# Designing a nanobody against a DUF3194 protein

The target is a DUF3194 domain-containing protein from unclassified Candidatus Bathyarchaeota.

Target sequence: MGRPSVPVSSMTYEAIEELCERAEEAARRYILARVPRRSITDLTITVDAEETEDGDLNVNVDVEVKLSPTMRNFDVEGLVNEAVEASFKAVEDYLGKT

Starting nanobody, numbered sequentially along the chain: QVQLVESGGGLVQAGGSLRLSCAASRRTSSFREAAWFRQAPGKEREFVAKIEWSGGSTTYGDSVKGRFTISRDNAEYLVYLQMDSLKPEDTAVYYCAAGEYYTIGVGASGYPYWGQGTQVTVSS

Predicted complex (target, then binder):
Amino acid sequence: MGRPSVPVSSMTYEAIEELCERAEEAARRYILARVPRRSITDLTITVDAEETEDGDLNVNVDVEVKLSPTMRNFDVEGLVNEAVEASFKAVEDYLGKT
Amino acid sequence: QVQLVESGGGLVQAGGSLRLSCAASRRTSSFREAAWFRQAPGKEREFVAKIEWSGGSTTYGDSVKGRFTISRDNAEYLVYLQMDSLKPEDTAVYYCAAGEYYTIGVGASGYPYWGQGTQVTVSS
């Protein structure tokens, strides 16, 4: 079995919207499972997707998390990176099932 | 402006190993992916391997899977390609590429940043 390869040509606008919603939800759930909600002072997740000239799909996930001062030693960068990875996995799972 | 510079190419006998490096001219937090492509004389550019920056997920072309390993060092903005069990058909110019998106697919058009290439020659 080779590399994961998903044919993204001919994706509808609606399919791309659903993919982005699932990626956002995955990142959000990842974060909420690992830090107390009361410690989160800001949580913004933005997902965009765009077809390339080769018919591939470029996905951008931007996650911003701000935690209360009581969490000043928490590795926020690590949390964000893991949440982004969770969103990419959700994208791959969605495309593998459609 | 970010520039990518490959190094580590050279001449090696079949069955041997080489390690390629790709360095960015300055730190940038916007990279989401790095990839290696190769092009042999008279052939089209071929996807070799890619690595997603945040989680380290990797993808390999069929012709190199099991023999090549891509890795990265976030602190130094370096990407490596370890090439083992080299074959004459691996002879090519190897290019490093990087982009600001996670690309579903193995095409080259999603990468805005490219190095100048490093020659790898595998003798029989």

All structures and outcomes here are computed predictions, and none comes from a laboratory experiment.

## CDR2 and the target helix

Problem: Binder E52, in CDR2, rests against F88 on a target helix. How does E52→T fare in the first trial?

Solution: It is superior to the starting design by the score and is carried forward. The threonine hydrogen-bonds to target E85, as do binder S57 and the backbone of binder G55. Removing a negative charge probably lets CDR2 settle beside this acidic residue.

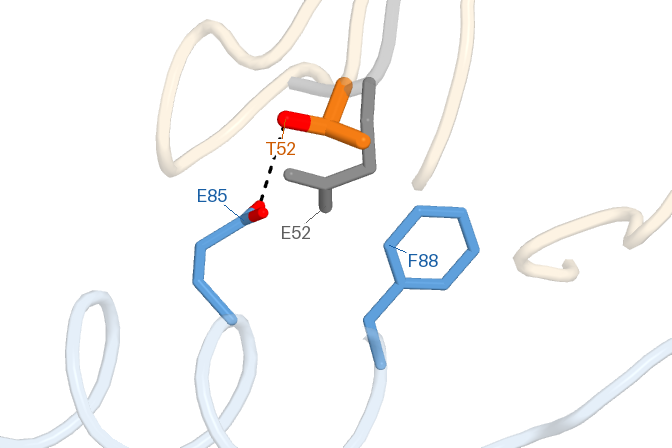
E52→T beside target E85 and F88, with the old side chain in gray, the new one in orange and target residues in blue. Here and below, any dashes link polar atoms that lie close in one sampled model; a bond that most other predictions lack is treated as absent in the text.

## The acidic loop and the CDR2 contacts

Problem: Binder S109, in CDR3, hydrogen-bonds to target T52, D54 and the backbone of the E53–D54 loop. What does S109→R do?

Solution: The variant is inferior by the score to the best design so far. Arginine forms salt bridges with target E53 and D54 but gives up serine's side-chain hydrogen bonds. A close polar fit seems to matter more here than opposite charge.

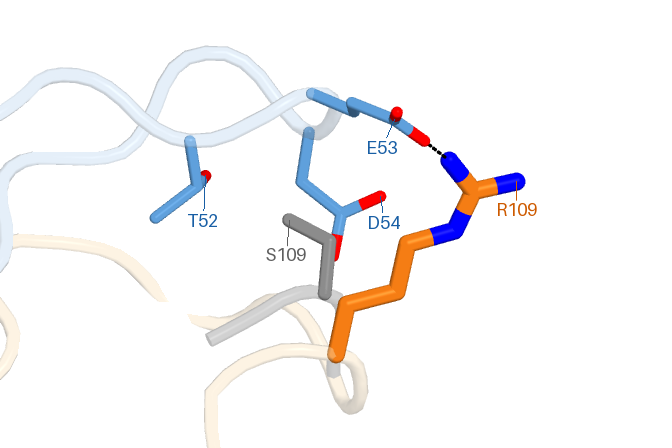
S109→R with target T52, E53 and D54.

Problem: Binder S109 bonds to that loop, while its neighbor G110 only grazes target T52 and N58. What if S109→R comes with G110→T?

Solution: This pair is far inferior by the score, and no reliable binding pose emerges. Since arginine alone costs less, the threonine appears to add to the harm, at least beside R109.

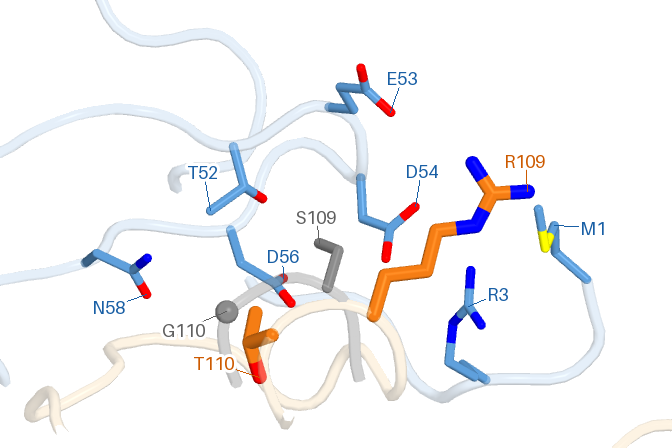
S109→R and G110→T near target T52, E53, D54, D56 and N58.

Problem: Binder S57, in CDR2, hydrogen-bonds to target E85, and binder G105, in CDR3, brushes target D56. How do S57→G and G105→Q perform together?

Solution: By the score, the result is inferior. The nanobody adopts a different pose, in which G57 has no lasting contact and Q105 lies against target V8. Either the lost hydroxyl or the added bulk could be responsible.

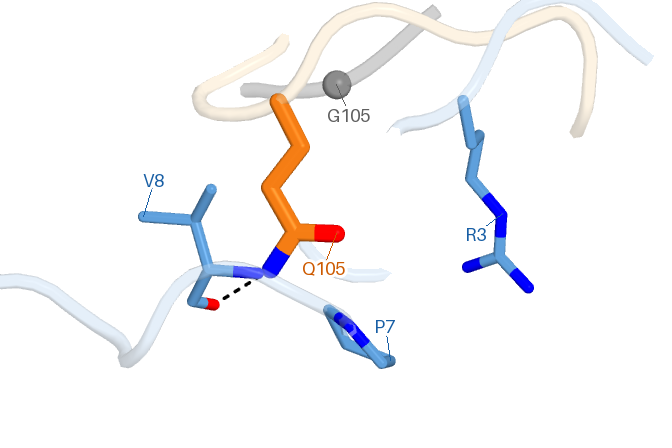
G105→Q with target R3, P7 and V8.

Problem: The backbone of binder G55 bonds to target E85, and binder S109 holds the acidic loop. What follows from G55→S with S109→D?

Solution: The design is far inferior by the score and has no dependable pose. Target E53 and D54 may repel the aspartate, though losing glycine's flexibility in CDR2 could also contribute.

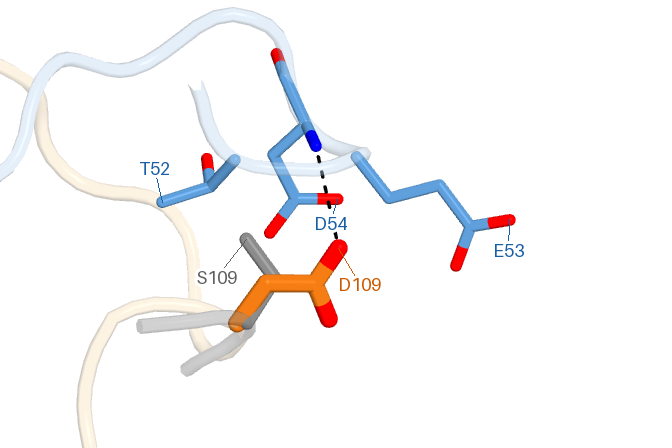
S109→D near target T52, E53 and D54.

## CDR1

Problem: Binder E33, in CDR1, makes no consistent contact with the target. Does E33→T matter?

Solution: The score is essentially unchanged, so E33 stays. Threonine makes no steady contact either. Binder G55 and S57 lose their bonds to target E85 while S57 finds target E92, suggesting that these polar contacts can be traded.

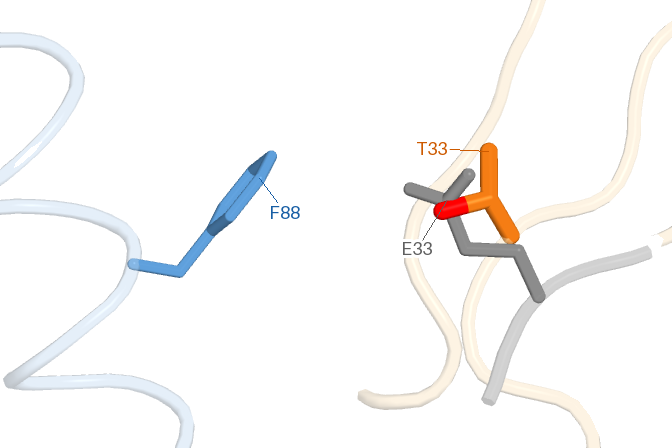
E33→T near target F88.

Problem: In the best design so far, binder R32 forms a salt bridge with target D62. How does R32→Y compare?

Solution: Tyrosine is inferior by the score. It packs against target N60 and F88 and hydrogen-bonds to N60 and the V61 backbone. These contacts apparently do not make up for losing a flexible, positive side chain near an acidic residue.

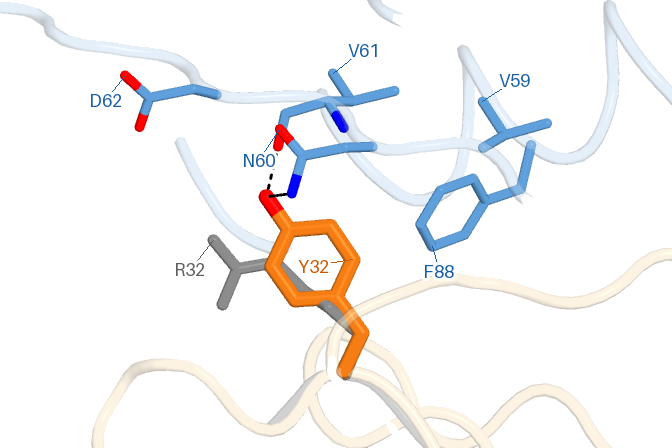
R32→Y among target V59, N60, V61, D62 and F88.

## CDR3 along the target strand

Problem: Binder Y102 pairs its backbone with target strand residue V59 and packs against helix residue F88. What is the effect of Y102→D?

Solution: The substitution is far inferior by the score, leaving the pose uncertain. Aspartate probably fails because it replaces a ring with a short, charged group on a hydrophobic surface.

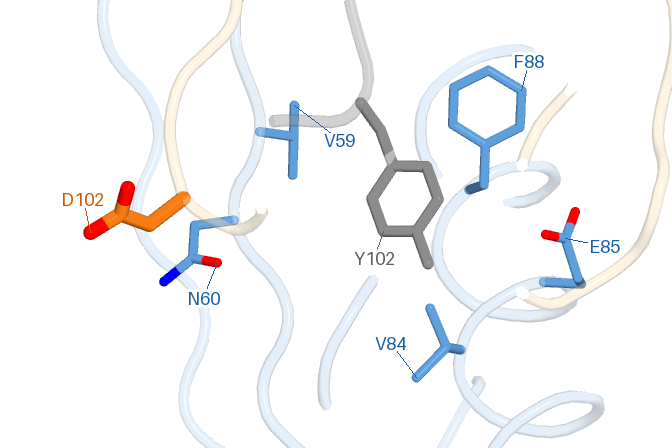
Y102→D with target V59, N60, V84, E85 and F88.

Problem: Binder A108 hydrogen-bonds to target D54 through its backbone. What does A108→I change?

Solution: The two designs are about level by the score, and alanine remains. Isoleucine keeps the backbone bond and adds no packing, so this side chain likely matters little.

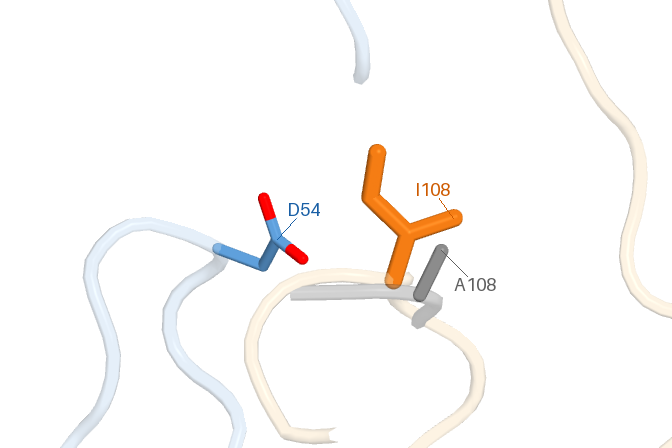
A108→I beside target D54.

Problem: Binder T52 hydrogen-bonds to target E85, while binder T103 touches target D56 and bonds to N58. How does a trial of T52→F and T103→L turn out?

Solution: It roughly ties by the score and is not adopted. F52 packs against target F88, and L103 against D56 and N58. The added packing may offset the hydrogen bonds lost at both positions.

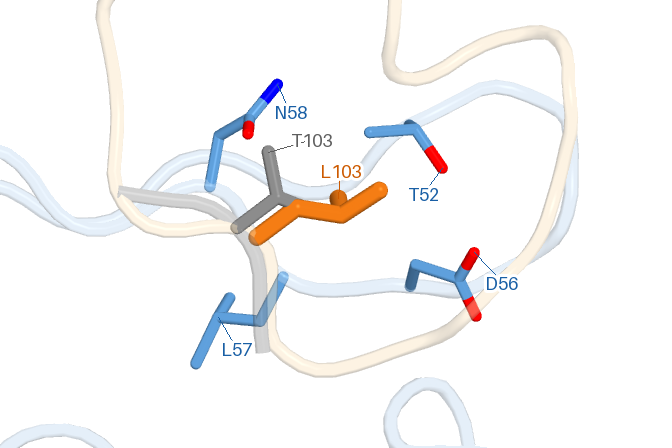
T103→L with target T52, D56, L57 and N58.

Problem: Binder Y101 lies over target N58, V59 and N60, and binder Y102 contacts V59 and F88. What about Y101→D with Y102→F?

Solution: The pair is far superior by the score and becomes the best design so far. D101 keeps the packing and adds hydrogen bonds to target N58 and N60. F102 retains the backbone pairing and now touches target V61 and V84 as well as F88. Plausibly, aspartate suits the strand's amides while a ring without a hydroxyl suits the nonpolar groove between strand and helix, but this trial cannot divide the credit.

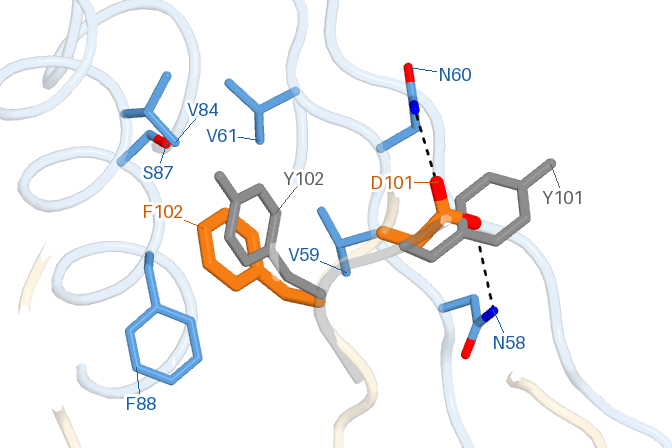
Y101→D and Y102→F with target N58, V59, N60, V61, V84 and F88.

## Around the groove between strand and helix

Problem: Binder R32 now bonds to the target V61 backbone and touches V84, while binder S109 still bonds to the acidic loop. How do R32→W and S109→T fare?

Solution: By the score they are far inferior, and the pose shifts. W32 has no steady contact, and binder T52 and S54 lose contacts with the helix. T109 keeps its bonds to target T52 and D54 but not to E53. The earlier tyrosine result makes the ring at 32 a suspect, although neither substitution is tested alone.

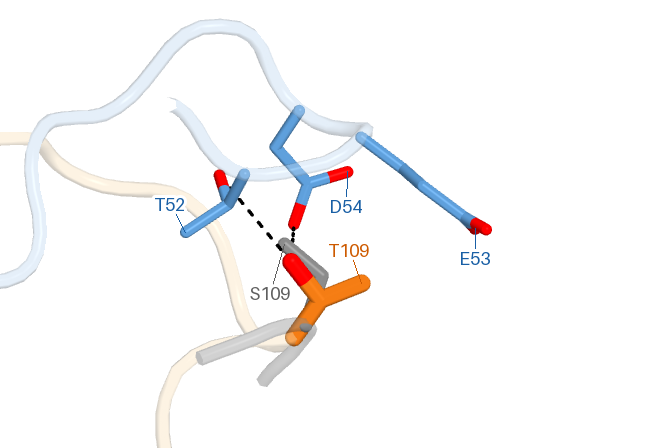
S109→T beside target T52, E53 and D54.

Problem: Binder E33 just reaches target F88, and binder D101 hydrogen-bonds to target N58 and N60. What happens with E33→A and D101→Y?

Solution: This variant proves far inferior by the score. A33 has no stable contact, and Y101 packs on both asparagines without bonding to them. Binder R32 also loses its bond to target V61. Because position 33 tolerated threonine, losing D101 is the likelier cause.

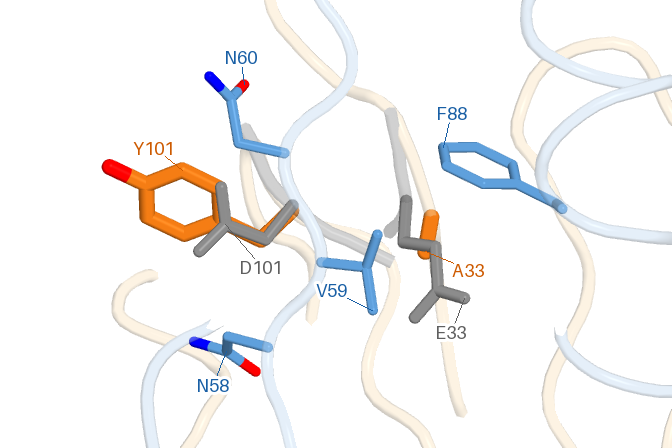
E33→A and D101→Y with target N58, V59, N60 and F88.

Problem: Binder F102 pairs with the target V59 backbone and packs against V61, V84 and F88. How does F102→S compare?

Solution: Serine is far inferior by the score, and the nanobody cannot be placed with confidence. Together with the aspartate trial, this suggests that the groove needs a large nonpolar surface here.

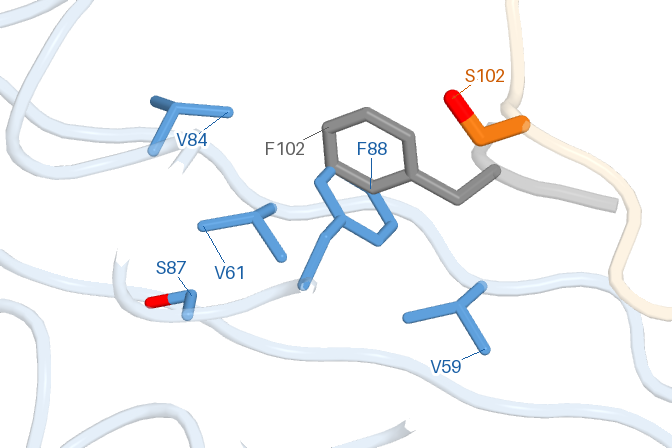
F102→S among target V59, V61, V84, S87 and F88.

Problem: Binder S54, in CDR2, touches target N81 and bonds to E85, and the backbone of binder G110 bonds to target N58. What do S54→T and G110→L bring?

Solution: The score hardly moves, and neither is kept. Both residues preserve the old contacts, and L110 also touches target D56, though a few neighboring contacts disappear. Position 110 can evidently take a larger side chain in this setting.

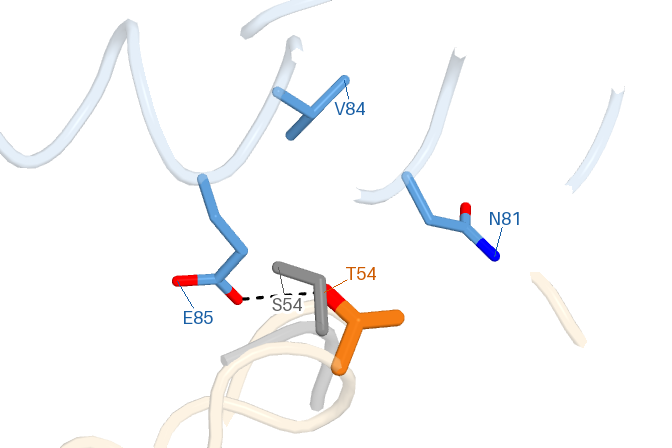
S54→T beside target N81, V84 and E85.

Problem: Binder R32 contacts target V61 and V84. Binder I104 pairs with the target L57 backbone and packs against L57, V91 and L95. What is the result of R32→K with I104→F?

Solution: The combination is far superior by the score, and both substitutions are carried forward. K32 reproduces arginine's contacts. F104 keeps the backbone pairing and spans target V59, F88, V91, E92 and L95. Fuller packing of the groove is the likely explanation, though lysine's share is not isolated.

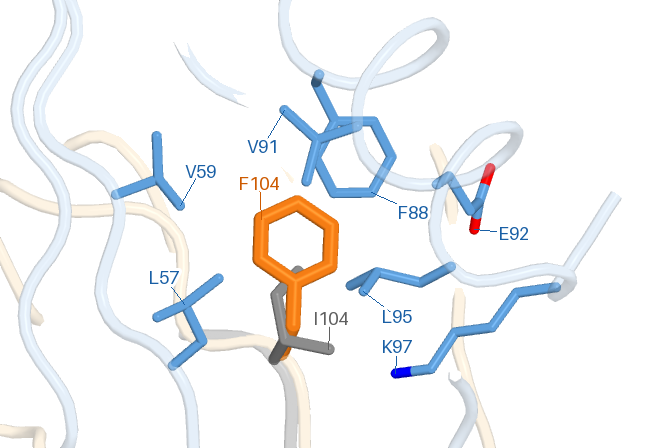
I104→F with target L57, V59, F88, V91, E92 and L95.

Problem: Binder F104 pairs with target L57 and packs against V59, F88, V91, E92 and L95. What does F104→N do?

Solution: Asparagine is far inferior by the score and yields no trustworthy pose. A small polar amide is probably a poor match for the largely hydrophobic patch that isoleucine and phenylalanine both cover.

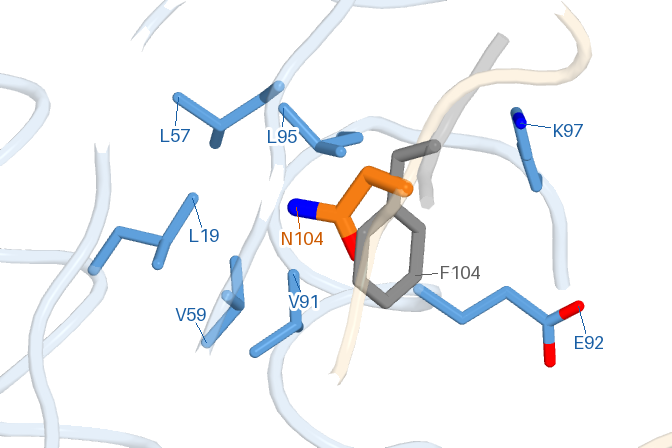
F104→N among target L57, V59, V91, E92 and L95.

## What the target wants from a binder

The best design overall carries R32→K, E52→T, Y101→D, Y102→F and I104→F. It is far superior to the start by the score, and its interface is predicted with confidence.

Final sequence: QVQLVESGGGLVQAGGSLRLSCAASRRTSSFKEAAWFRQAPGKEREFVAKITWSGGSTTYGDSVKGRFTISRDNAEYLVYLQMDSLKPEDTAVYYCAAGEDFTFGVGASGYPYWGQGTQVTVSS

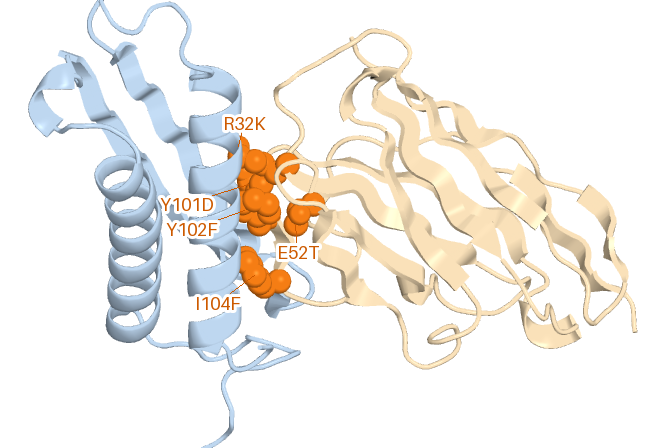
The whole final complex, with the target in pale blue, the binder in pale orange and side chains that differ from the start as orange spheres.

The predictions favor a CDR3 that pairs its backbone with target L57 and V59 and fills the groove between strand and helix from binder positions 102 and 104. Phenylalanine occupies both in the best design, and small polar or charged residues should be avoided there. Next door, binder D101 appears well matched to target N58 and N60.

At the edges, the predictions favor serine at binder 109, where it bonds closely to the acidic loop, and a flexible, basic residue at binder 32. In CDR2 they favor an uncharged residue at 52, with small polar neighbors facing target E85. Arginine at 109, tyrosine at 32 and glutamate at 52 are each disfavored on their own, while evidence against other residues at 32 and 109 comes only from paired substitutions. Binder positions 33, 54, 103, 108 and 110 each tolerate at least one replacement, but with no predicted gain in binding.